Changing a minibinder against a DUF4252 domain-containing protein

The target was a DUF4252 domain-containing protein from Pedobacter changchengzhani.

Target sequence: MHFKANLETHKVFYRESRNKVATNNMLKIFQIWLVLVFLSMNSSLHAQDCYKKIEILLRDCRVPIHTLNFHHKRLVIETDSLHSINYSRIIIEPFDHILMDLDYSKIDSLLNRNYIGVEILSTVKSSETYGALYSYMFSDPDGNLYFDRYVIKRCGNMPFLIRYSSILGGNKENFERFELMLNRKD

Starting binder sequence: MRDAAREIRNPRARELFRRIVAEASRQNPRLAEVFRSSSIEEVKSYAEIFVATGLGPDNSLLRELLRLLD

However plausible they seem, all the structures and binding effects described here were computed, not measured.

The first variant carried S45A+I49G, both in the binder's third helix. Ser45 had grazed the target's Gly169 and Gly170, while Ile49 had rested against its Phe147 and Leu168. When these changes were applied, binding was predicted to weaken, so the starting design remained the parent, the design on which new variants were built. Ala45 settled against Gly169, but Gly49 no longer reached Phe147, and the binder's Glu48 lost its salt bridge to target Lys172. Glycine has no side chain to cover a hydrophobic surface and tends to loosen helices, which probably outweighed the contacts gained elsewhere.

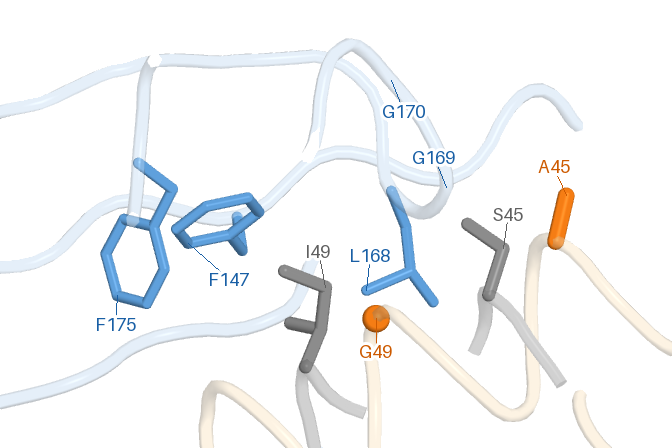
S45A+I49G near target Phe147, Leu168 and Gly169, with old side chains in gray, new ones in orange and target residues in blue. Each close-up shows one of several predicted models, with close polar atoms joined by dashes; some don't hold up in repeat predictions, and the text doesn't count them.

Next came L31M+Y46A+L55H. In the parent, Leu31 of the second helix had touched target Met137, and Tyr46 of the third had covered target Leu168 and Gly169. Leu55, in a loop, had lain across the target's strands at Ser122, Thr123, Ser135, Tyr136 and Met137. The binder carrying these changes fell far short of the parent in predicted binding. It could not be placed reliably on the target, but removing an aromatic ring and making a leucine site more polar plausibly eroded the hydrophobic contact.

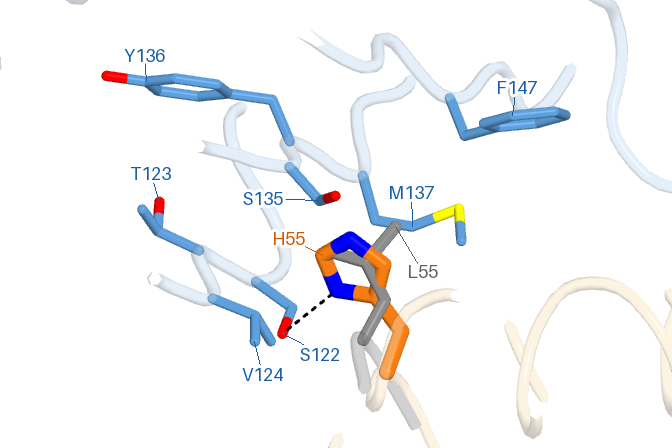
L55H beside target Ser122, Thr123, Tyr136 and Met137.

R30E+S45I altered the lightly engaged Ser45 along with Arg30, a second-helix residue that had formed a salt bridge with target Glu119 and a hydrogen bond with target Ser139. Against the target, this variant was predicted to perform far worse than the parent. No dependable binding arrangement emerged. Glutamate may have been repelled by Glu119, or isoleucine may have crowded the target's glycine loop.

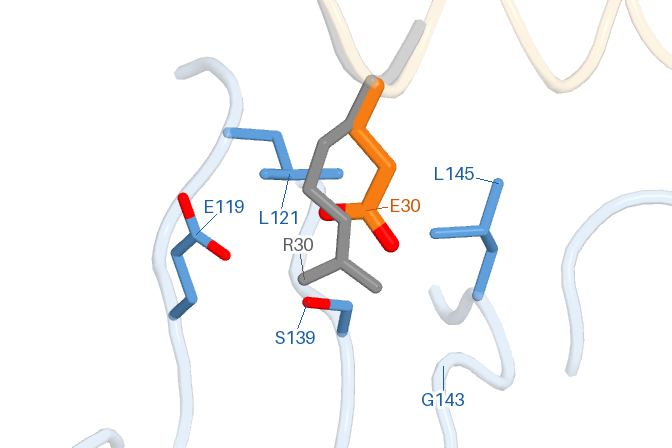
R30E laid onto the parent's pose, near target Glu119 and Ser139.

In N28M+Y46M+T53Q, the binder's Tyr46 was replaced together with Asn28, a loop residue that had leaned on target Leu121, and Thr53, which had met target Phe147 and Phe175 from the third helix. Versus the parent, this variant was expected to be much the weaker binder. Its contacts were uncertain. A long, polar glutamine may have suited the aromatic patch poorly, although either methionine could also have been responsible.

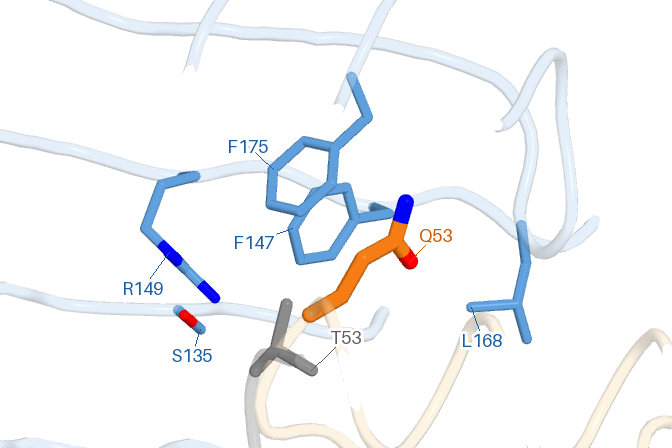
T53Q near target Phe147, Arg149 and Phe175.

R30I+E48R+G54E changed the charge at each of its sites. The binder's Arg30 had paired with target Glu119, its third-helix Glu48 had paired with target Lys172, and its loop residue Gly54 had brushed target Val124. The predicted affinity dropped sharply. The complex had no well-defined geometry, but isoleucine could not have supplied arginine's polar contacts, and Arg48 would presumably have faced a like charge in Lys172.

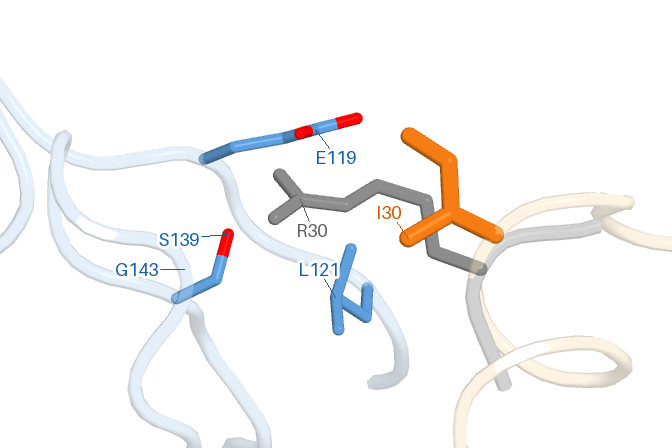
R30I superimposed on the parent's pose, near target Glu119, Leu121 and Ser139.

R30Q+L31K+S45L revisited the binder residues that had faced target Glu119, Met137 and Gly169, respectively. Introducing these changes greatly decreased the computed affinity. The binder's position was left unresolved. A charged lysine against the nonpolar Met137 was one likely cost, though it could not be separated from the loss of arginine or the added bulk of Leu45.

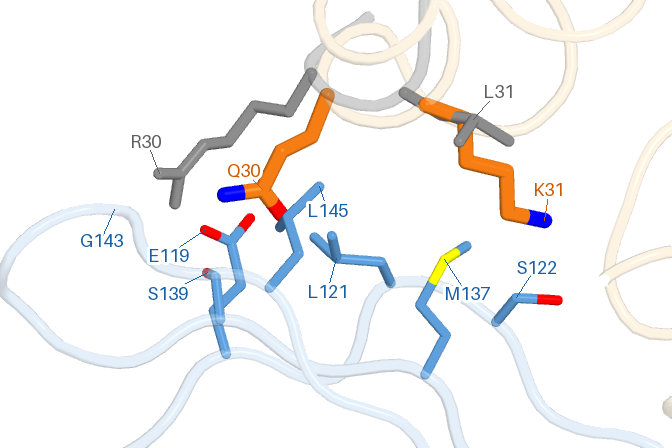
R30Q+L31K laid onto the parent's pose, near target Glu119 and Met137.

I49G+A52R lay within the binder's third helix, where Ile49 had contacted target Phe147 and Leu168, and Ala52 had sat against target Phe175. With this pair applied, binding was expected to weaken greatly. Arg52 lay along target Lys172 and Phe175 without forming a salt bridge, Gly49 only skimmed Leu168, and the binder's Glu48 again parted from Lys172. The losses echoed the first variant and pointed toward the shared glycine. Arginine near a lysine may have added a penalty in this setting, but its own effect was not isolated.

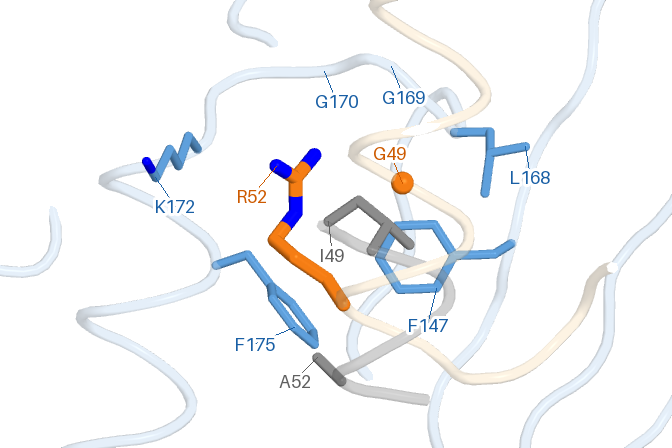
I49G+A52R near target Phe147, Leu168, Lys172 and Phe175.

R30E+V34I+E48H replaced the binder's salt-bridging Arg30 and Glu48, as well as Val34, which had touched target Leu145 from the second helix. The resulting binder underperformed the parent by a wide margin in modelled binding. No trustworthy contacts could be assigned. Disturbing both charge pairs seemed a likelier cause than the modest step from valine to isoleucine.

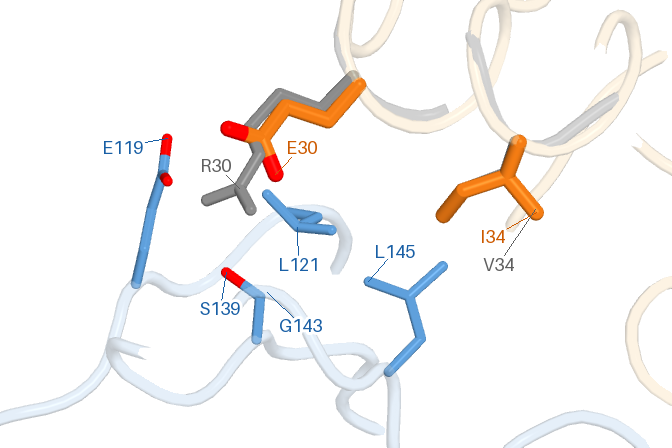
R30E+V34I overlaid on the parent's pose, near target Glu119 and Leu145.

In E48N+L55E, the outgoing Glu48 had paired with target Lys172, and Leu55 had nestled among the target's strand residues around Met137. Against the target, this variant performed far worse than the parent in the predictions. It found no convincing placement. Burying a carboxylate where leucine had been would probably be costly, and neutral asparagine could not preserve the salt bridge.

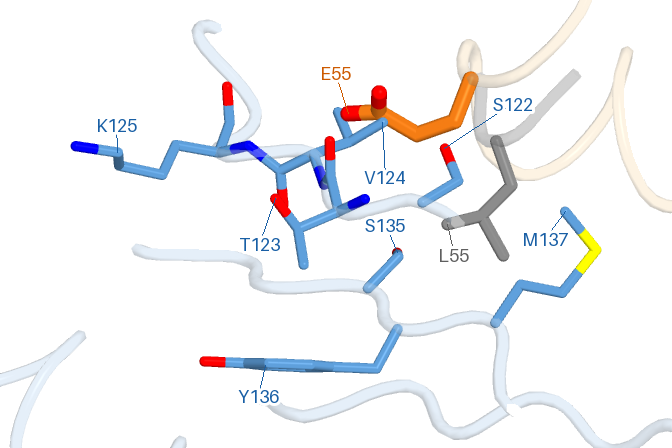
L55E laid onto the parent's pose, near target Ser122, Val124 and Met137.

R30H+E48T+L55D changed those same binder positions and also Arg30, the partner of target Glu119 and Ser139. Versus the parent, it was predicted to be by far the weaker binder. Again the interface could not be defined. Every variant with a polar replacement for Leu55 had fared badly, suggesting a need for a hydrophobic side chain there, although each had carried other changes.

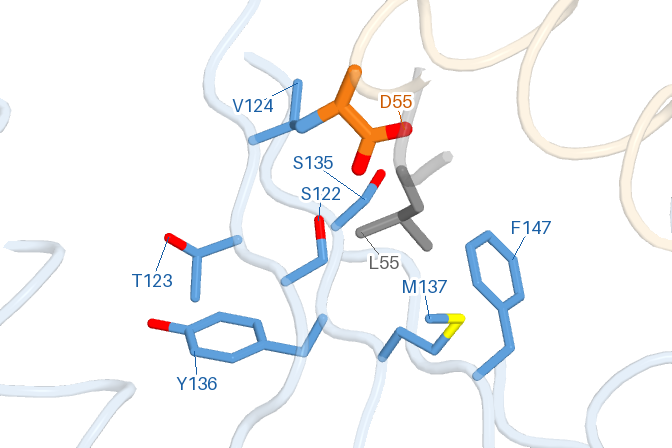
L55D beside target Ser122, Met137 and Phe147.

I49V+G54I shortened the binder side chain that had touched target Phe147 and Leu168, and enlarged the loop residue that had grazed target Val124. The affinity prediction went steeply down, and the starting design was still the parent. With no reliable complex, the contacts offered no explanation. Valine may have covered too little surface, or the loop may have needed a backbone shape that glycine adopts more easily than isoleucine.

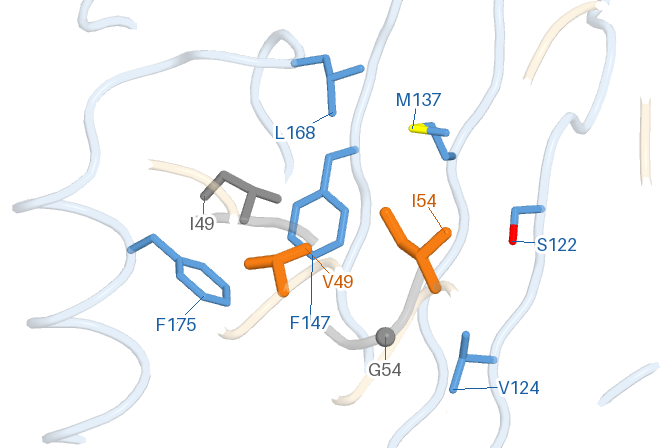
I49V+G54I near target Val124, Phe147 and Leu168.

V34I+S45A acted where the binder's Val34 had met target Leu145 and its Ser45 had lightly touched target Gly169 and Gly170. Introducing this pair increased the predicted affinity, and the variant became the new parent. Ile34 kept the contact with Leu145, Ala45 brushed target Leu168 and Gly169, and the binder's Asn28 gained a hydrogen bond to the backbone of target Leu121. A little more hydrophobic bulk and alanine's preference for helices may both have helped. Each change had appeared earlier in a losing variant, a reminder that a combination's outcome need not apply to its parts.

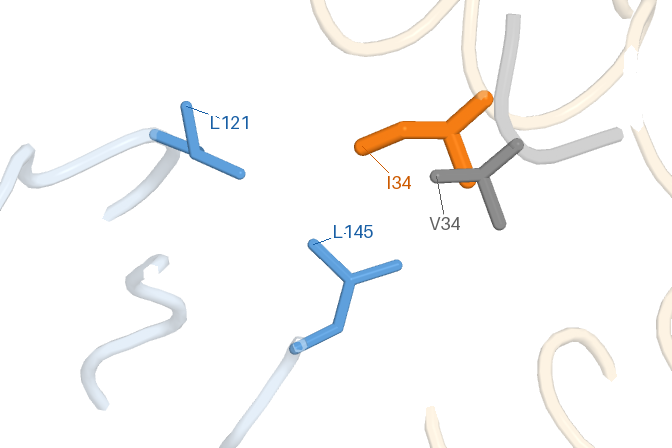
V34I beside target Leu121 and Leu145.

A22E+I49G was made on this new parent. Ala22, in the first helix, had made no lasting contact with the target, whereas Ile49 had reached target Phe147, Leu168 and Phe175. When the changes were applied, modelled binding weakened, and neither was kept. Glu22 stayed out of contact, and Gly49 merely skimmed target Leu168 and Gly169. Although the second helix picked up some contacts, the loss of isoleucine's hydrophobic cover was again the likeliest cause.

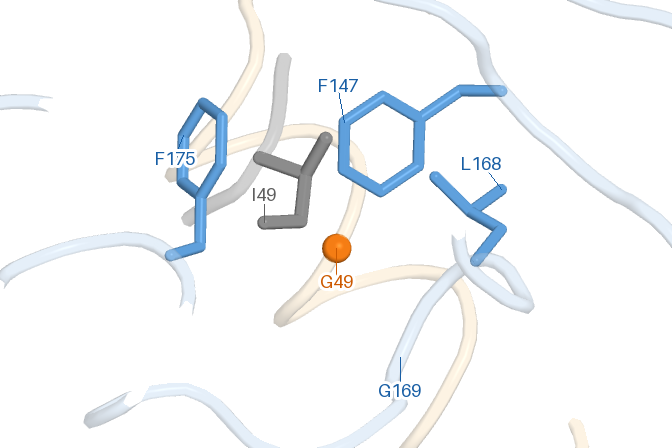
I49G near target Phe147, Leu168 and Phe175.

F35L+E42R+A52R followed. The binder's Phe35, in the second helix, and Glu42, in the third, had not engaged the target consistently. Ala52 had touched target Phe175 and made a backbone hydrogen bond to target Arg149. The binder carrying these changes outperformed the parent in predicted binding and replaced it. Arg52 lay against Phe175 and formed salt bridges with target Glu176 and Glu179, while Arg42 just reached target Leu168 and Leu35 stayed uninvolved. The binder's Arg30 gave up its salt bridge and gained hydrogen bonds to the backbone of target Asp140 and Pro141.

Arginine plausibly suited position 52 because its hydrocarbon stem could cover the aromatic ring while its charged tip reached the acids. It had not made those bridges alongside Gly49, so it may have depended on Ile49 to seat the helix. Still, the gain could not be assigned to any single change.

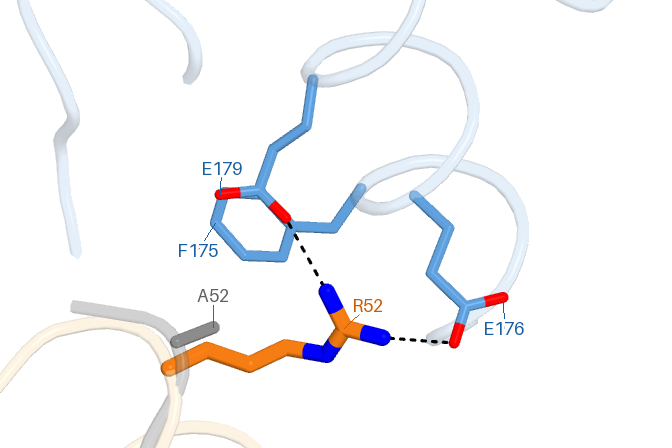
A52R beside target Phe175, Glu176 and Glu179.

R6K+I40A+L68A changed binder residues in a loop, the third helix and the fourth helix, none of which had been in sustained contact with the target. This variant was predicted to perform about on par with the parent, which was retained. The new residues also stayed off the interface, probably explaining the lack of effect, and looser contact between binder Glu48 and target Lys172 carried no evident cost.

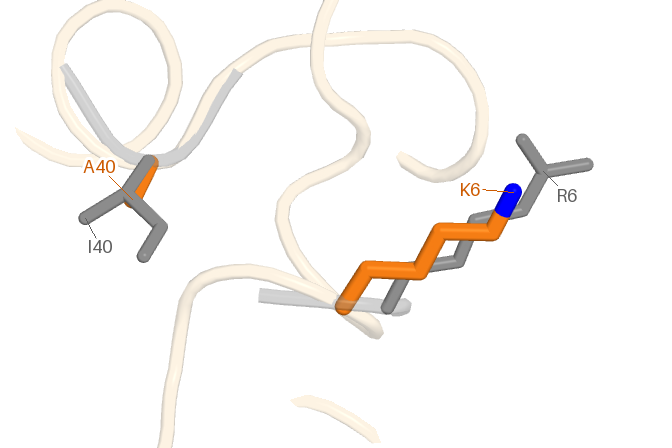
R6K+I40A, with no target residue close enough to be drawn.

The best design overall carried V34I+F35L+E42R+S45A+A52R. It was predicted to bind better than the starting design, through a confidently modelled interface.

Final binder sequence: MRDAAREIRNPRARELFRRIVAEASRQNPRLAEILRSSSIERVKAYAEIFVRTGLGPDNSLLRELLRLLD

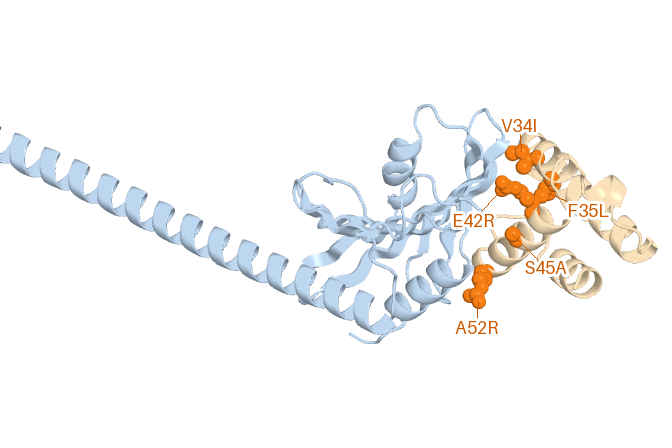
The whole final complex, with the target in pale blue, the binder in pale orange and the side chains changed from the start as orange spheres.

For this target, the predictions favored a broad hydrophobic center. The binder's Ile49 covered target Phe147 and Leu168, its Leu55 spread across the target's strands, and its Leu31, Tyr46 and Phe50 filled in around target Met137 and Leu168. A compact Thr53 sat against target Phe175. Isoleucine at 34, facing target Leu145, was favored together with a small alanine at 45, facing target Gly169. Around this center, the preferred design used complementary charged side chains: Arg30 near target Glu119 and the backbone of Asp140 and Pro141, Glu48 opposite target Lys172, and Arg52 opposite target Glu176 and Glu179.

The predictions disfavored variants that shrank the binder's Ile49, put polar residues at 55 or lysine at 31, added bulk at 45 or 54, or replaced Arg30, Tyr46 or Glu48. Because changes always came in combinations, these preferences remained inferences, best supported where the same loss of contact recurred, as at Ile49.